# Fitting an antibody to a charged, partly nonpolar surface

A surface that mixes charged and nonpolar side chains poses a difficult problem: a binder must cover the nonpolar groups while replacing the water it strips from the polar ones. The site considered here, on a bacterial DUF4160 domain-containing protein, was such a surface, and the binder was an antibody Fv. All structures and effects on binding, however plausible, were computed rather than measured.

Target sequence: MPEICRFLGIVIRMYYRDHEPPHFHAQYGEHEITMEIDSGLVEGKFPRRSLSAVLDWHELRRDELATNWQRARQELPLLPIAPLEN

Starting Fv: VH: QVQLVQSGAEVKKPGASVKVSCKGSGYYSFSNIIHWVRQAPGQRLEWIGEIRAYDGSTKYNQKFKGRVTLTVDISASTAYMELSSLRSEDTAVYYCARYQVYIGARIWGQGTLVTVSS VL: DVVMTQSPLSLPVTPGEPASISCRSSQSLLYDDEYNLLNWYLQKPGQSPQLLIYGADLRASGVPDRFSGSGSGTDFTLKISRVEAEDVGVYYCMQSLQLPLTFGQGTKVEIK

This is the structural model for those sequences.
């Protein structure tokens, strides 16, 4: 389960074989969520500040996340994505 | 930098149709939800509907049911809004916007004025 | 439809002074007991709307910290701590809890 980004104590991962629609996983401590790439829709719970950081990062990196989803479907190595910067 | 560029102003007669385009530019995969919103002169913003570019699925404001059709051409990175059976009260500036469920719309097109007059 | 009601509808302000805009929804906007699905937009003269606040109190990227949002449930407030000339325009609240998405009437902020 490759890590594709890490920032502010949050680890972002994407599975090579995962359910539609396209999404990624974020972990912060004991908390775990999924987020849809094209909408930002969340399943699971994060502390509010950590969720806000993932939402901001998602908006900036949405196109790179979509590219990585396609690479995962083709079983290509996933590319690291730049972290959220202050 | 992602931008949304809309087609130019239109003048139409009542009963006609109009199709407004919304093209994404920059480095862009078109993996988005696009919302359409309008604003009649002196009026509040009014939501028309949304289209999910990934699968073309749509949701419409029932006020426009039967008269609005939203589509996407992924290869052209372009979303379209077609409004039929135009009435004078459809005179408005029409906007497209890239939408995220919790943040809302951060990126907006420049707007397209549609004027319906007899 | 969720009805959004703003007050005041017109707000003349003196530069450097604070401004406050109220938005009330006809039903609670609290989602999952935690998230208020309430946004604030500014539409400057001749421009497209721009996002200021999401989640009732979260400042969008690039928005100056003189803008702040507060409230929960049905009652929400946008504050500008010190109004600048560039802040003139019409401010809209919008709910995204249920379709159709609905906006308030707008509050026109202008320099007096």

Binder residues carry H: or L: for the heavy or light chain and are numbered sequentially along each; target residues have no prefix. Each step was compared with the parent sequence, the best design up to that point.

## The helical face of the site

Step 1, the framework edit L:Y54L, was predicted to weaken binding. The tyrosine had hydrogen-bonded to S52 and D56, which a leucine side chain cannot do. The variant could not be placed reliably on the target, so the loss of those bonds was only a likely explanation.

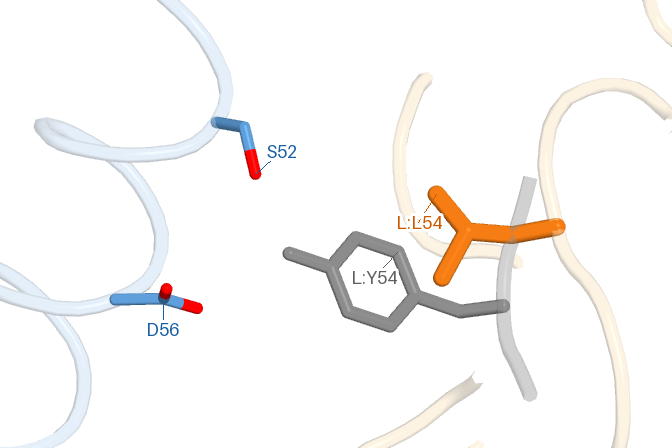
L:Y54L beside target S52 and D56, with the old side chain gray, the new one orange and target residues blue. These views use one predicted model apiece and draw its polar contacts as dashes; only those that persist from model to model count as bonds in the text.

With H:I107R in CDR-H3, step 2, the modelled interface deteriorated. The isoleucine had only grazed E59. Arginine could in principle pair with that glutamate, but no dependable structure emerged, and the contacts left the result unexplained.

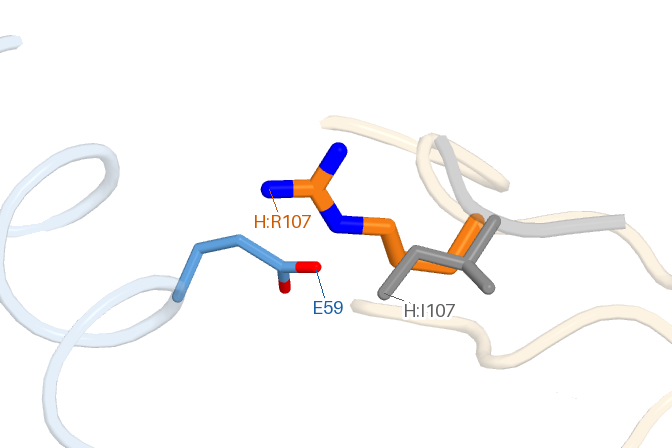
H:I107R beside target E59.

Step 3 combined H:S29G, H:R106L, L:D32N and L:L58V, in CDRs H1, H3, L1 and L2, and was predicted to weaken binding. H:S29 had hydrogen-bonded to D63, H:R106 and L:D32 had formed salt bridges with D56 and K45 respectively, and L:L58 had rested against R48. Removing complementary charges was plausibly costly, but the new arrangement was uncertain and no single edit could be blamed.

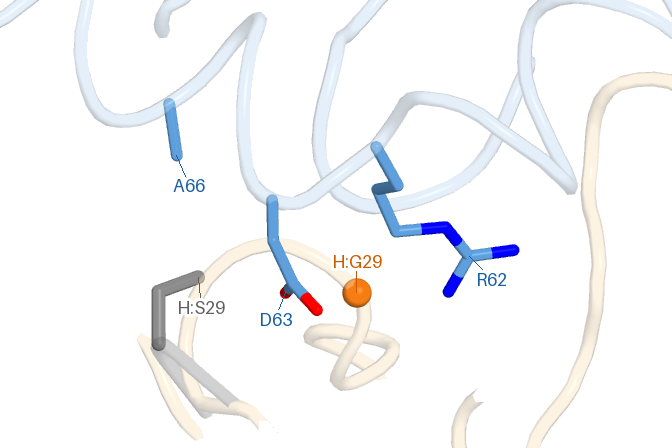
H:S29G near target R62, D63 and A66, with the variant laid onto the parent's pose.

In step 4, H:N32W in CDR-H1, H:R98L and H:I107K in CDR-H3, and L:D57Q in CDR-L2 together weakened predicted binding. H:N32 had hydrogen-bonded to R62, H:I107 had brushed E59, and L:D57 had paired with R48. H:R98 had lain against the like-charged R62 but also formed a salt bridge with E59. Lost pairings may have outweighed any relief from repulsion, although there was no trustworthy model to confirm this.

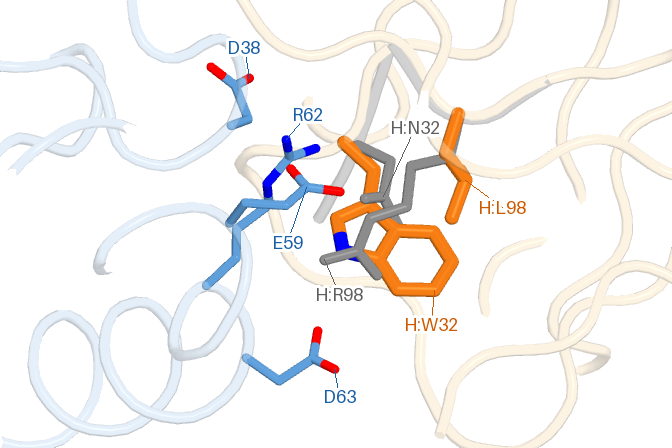
H:R98L and H:N32W superimposed on the parent's pose, with target D38, E59, R62 and D63.

The CDR-H3 edit H:Q100L, step 5, was also expected to weaken binding. The glutamine had fitted against G40 and H58 while hydrogen-bonding to H58 and the L55 backbone. Leucine's placement was unresolved, but its similar size suggested that the missing amide mattered. The starting design remained the parent sequence.

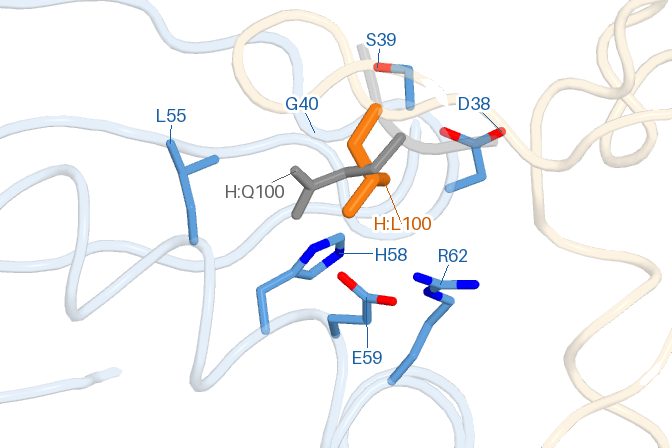
H:Q100L among target residues including G40, L55 and H58.

## The loops around CDR-H3

Step 6 introduced H:Y54R in CDR-H2, and the modelled interface improved. The tyrosine had lain against P22 and hydrogen-bonded to E20. Arginine kept the P22 contact and exchanged the hydrogen bond for a salt bridge with D38, so its long, positive side chain appeared to suit this acidic area. Elsewhere, H:Y102 gained a hydrogen bond to the V42 backbone. The edit was carried forward.

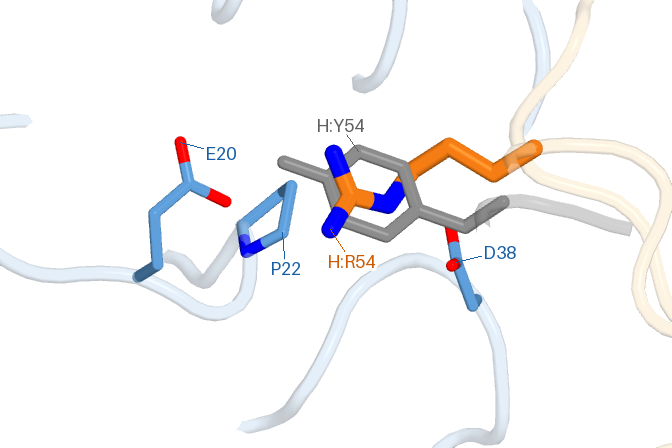
H:Y54R with target E20, P22 and D38.

The same substitution in CDR-H1, H:Y27R in step 7, was predicted to weaken binding greatly and was discarded. The tyrosine had leaned on D63, whereas the variant had no well-defined binding geometry. Perhaps the ring supported the loop's shape; a nearby acid was evidently not enough to favor arginine.

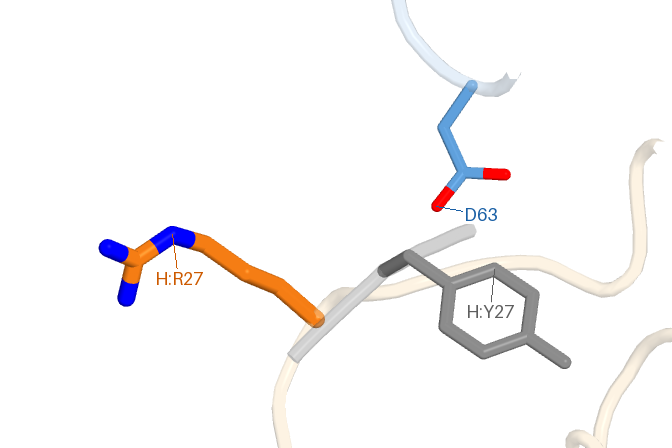
H:Y27R near target D63, with the variant overlaid on the parent's pose.

Step 8, L:L58F in CDR-L2, strengthened predicted binding. In the parent sequence the leucine now lay against S52, and phenylalanine reached both S52 and R48, probably because its broad ring covered more of the helix. Hydrogen bonds also appeared between the H:Y28 backbone and D63, and between L:Y54 and the S52 backbone. This edit was retained.

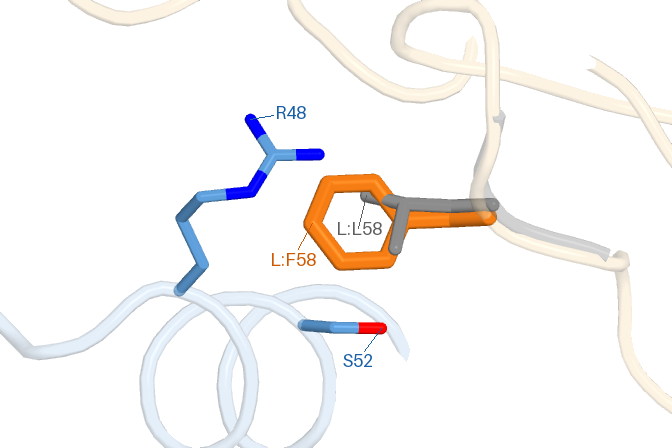
L:L58F with target R48 and S52.

Step 9 brought together H:D55S in CDR-H2, L:Y31H and L:E34D in CDR-L1, and L:L101P in CDR-L3, and the modelled interface improved. Of these positions, only L:34 touched the target steadily. Its backbone kept a hydrogen bond to R48, and the shorter aspartate formed a salt bridge with K45, which glutamate had made at the start but since lost. Meanwhile, the bridges from L:D32 to K45 and from H:R52 to D38 disappeared. These exchanges did not clearly explain the gain, and all four edits entered the parent sequence without individual credit.

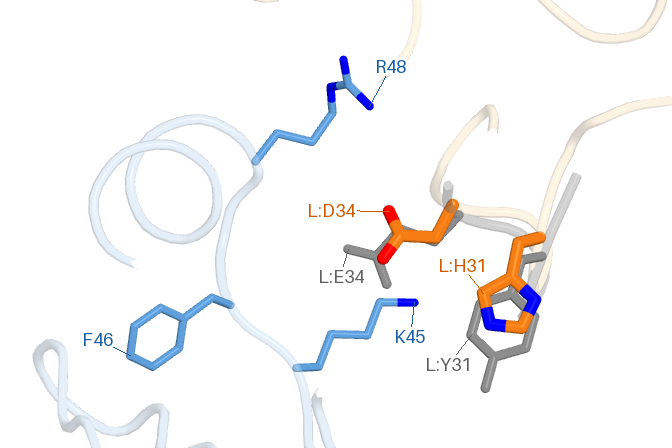
L:E34D and L:Y31H near target K45, F46 and R48.

Step 10, the CDR-H2 reversion H:R54Y, was predicted to weaken binding. Tyrosine recovered its hydrogen bond to E20 and still met P22, but gave up the packing and salt bridge with D38. This mirrored step 6 and supported the inference that pairing with D38 was worth more, so arginine stayed.

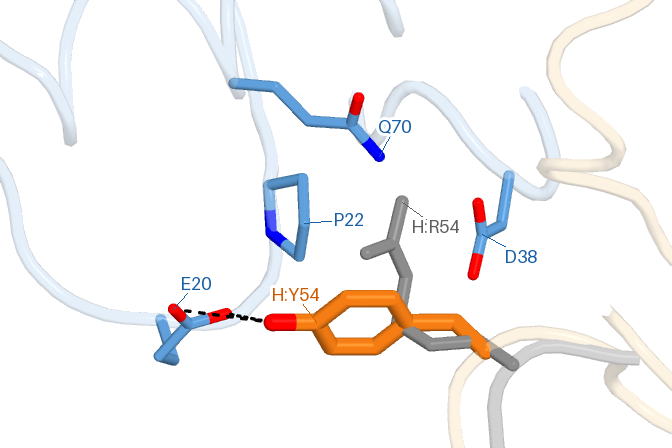
H:R54Y with target E20, P22, D38 and Q70.

## CDR-H3 and the surface around L55

With H:R106V in CDR-H3, step 11, the modelled interface deteriorated sharply. The arginine had by now settled against E59 and formed a salt bridge with it. Valine preserved contact but not charge pairing, and L:Y54 lost its bond to the S52 backbone. H:R98 took up a bridge with E59, apparently without making good the loss, and the edit was dropped.

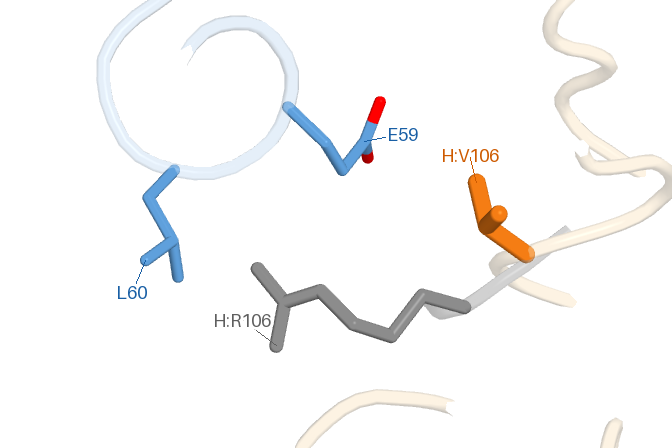
H:R106V beside target E59 and L60.

Step 12 combined H:A53P in CDR-H2 and H:I103L in CDR-H3 with the reversions L:D34E and L:F58L, and predicted binding weakened greatly. Position H:53 made no lasting contact in either form. H:L103 kept E59 but lost L55; L:E34 touched K45 without the salt bridge or the backbone bond to R48; and L:L58 left S52 and scarcely reached R48. Although L:Y35 gained contact with L51 and H:R98 paired with E59, other contacts loosened. The cost may have been cumulative, and none of the edits was kept.

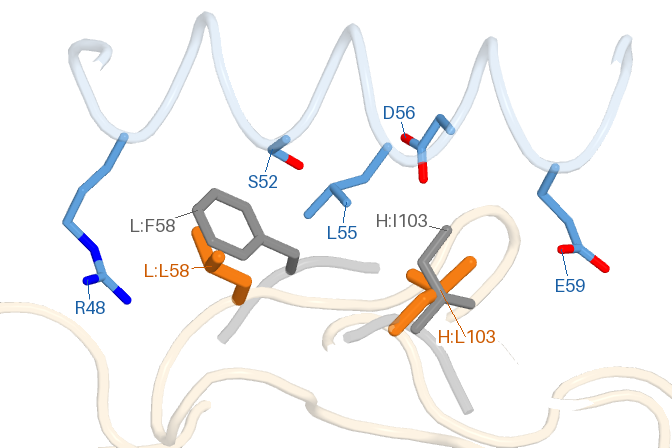
H:I103L and L:F58L with target R48, S52, L55, D56 and E59.

In step 13, H:S31A, H:R52K, H:Y102F and H:I107M, spread over the heavy-chain CDRs, were predicted to weaken binding. H:A31 lost serine's hydrogen bond to D38, H:K52 lost arginine's salt bridge with E36, and H:M107 made no steady contact. The bridge from L:D34 to K45 also vanished. Because H:F102 still covered G40, L41, V42 and L55, the polar losses seemed the likelier cause, though no edit was isolated. The parent sequence stood.

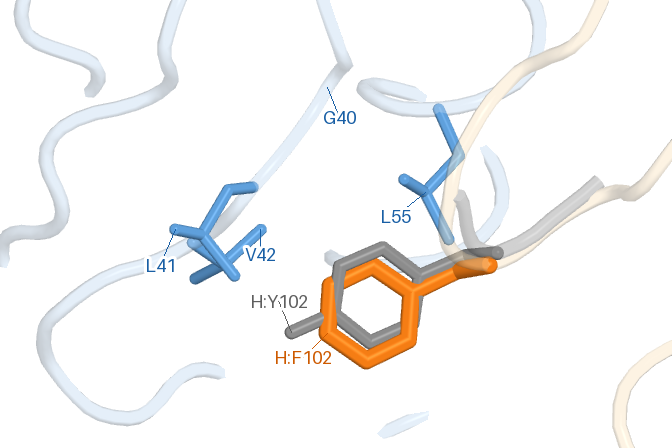
H:Y102F against target G40, L41, V42 and L55.

Step 14, L:Y35F in CDR-L1, was predicted to strengthen binding. Tyrosine had only skimmed L51 and L55, whereas phenylalanine packed against both. Removing the hydroxyl presumably let the ring approach these leucines without burying a polar group. The edit joined the parent sequence.

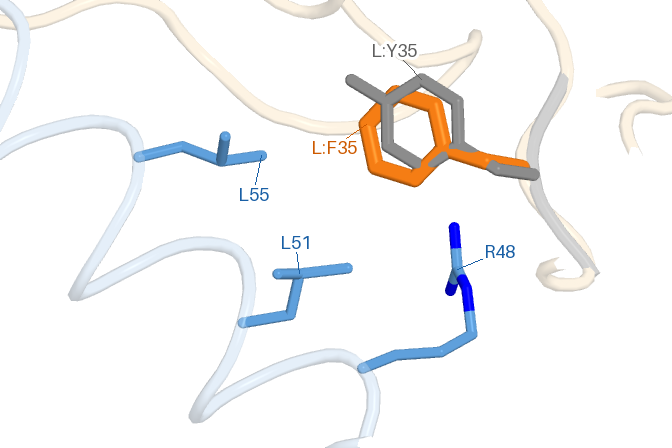
L:Y35F with target R48, L51 and L55.

H:A105S in CDR-H3, step 15, left predicted binding about the same. Neither residue engaged the target steadily, consistent with a position that tolerated a small polar addition. Alanine was kept.

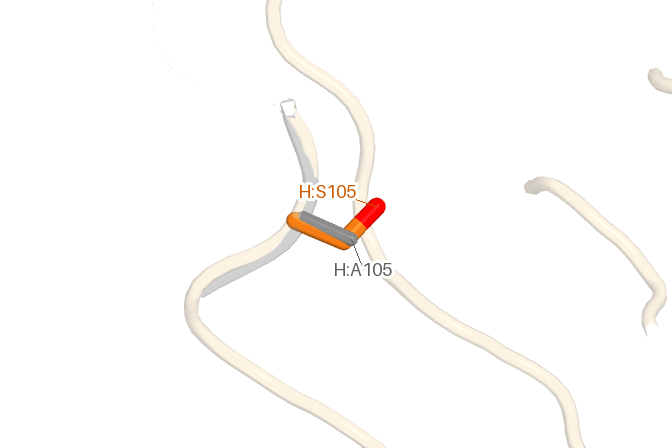
H:A105S, with no target residue close enough to be drawn.

After H:I103M in CDR-H3, step 16, the modelled interface was essentially no better or worse. Methionine preserved contact with L55 and E59 and added D56. H:R98 and H:Q100 gained hydrogen bonds to the E59 and L55 backbones respectively, while H:Q100 lost its packing against R62. The added contacts brought no clear benefit, perhaps because flexible methionine costs more to immobilize, and isoleucine was kept.

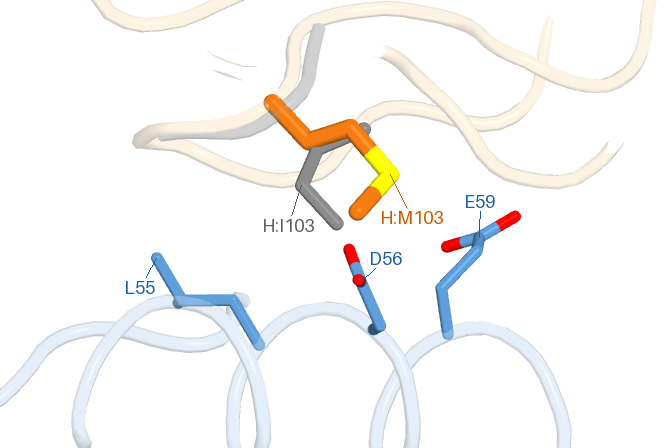
H:I103M with target L55, D56 and E59.

## The interface as a whole

The best design came from step 14 and was predicted to bind far more strongly than the starting Fv. It carried H:Y54R, H:D55S, L:Y31H, L:E34D, L:Y35F, L:L58F and L:L101P.

Final Fv: VH: QVQLVQSGAEVKKPGASVKVSCKGSGYYSFSNIIHWVRQAPGQRLEWIGEIRARSGSTKYNQKFKGRVTLTVDISASTAYMELSSLRSEDTAVYYCARYQVYIGARIWGQGTLVTVSS VL: DVVMTQSPLSLPVTPGEPASISCRSSQSLLHDDDFNLLNWYLQKPGQSPQLLIYGADFRASGVPDRFSGSGSGTDFTLKISRVEAEDVGVYYCMQSLQLPPTFGQGTKVEIK

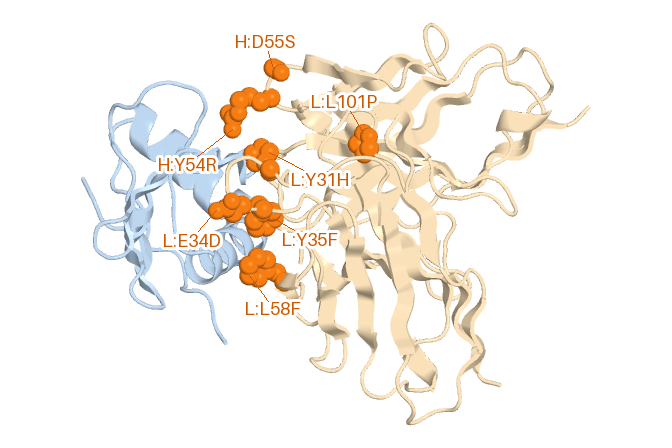
The final complex, with the target pale blue, the binder pale orange and side chains that differ from the start as orange spheres.

The predictions favored nonpolar packing supported by well-placed charges. H:V101 and H:Y102 covered the stretch from S39 to V42, isoleucine or methionine at H:103 met L55, and phenylalanine suited both L:35, against L51 and L55, and L:58, against R48 and S52. Arginine was favored at H:54 for D38 and at H:106 for E59, as were the hydrogen-bonding side chains H:Q100 for H58 and L:Y54 for S52 and D56. The pairings of H:R52 with E36, H:R98 with D63, L:D34 with K45 and L:D57 with R48 also appeared worth keeping, though those positions were changed only in combinations.

The changes to avoid, according to the predictions, were aliphatic replacements for side chains that made hydrogen bonds or salt bridges, and arginine at H:27 or H:107, where a neighbouring acid did not make a positive charge welcome.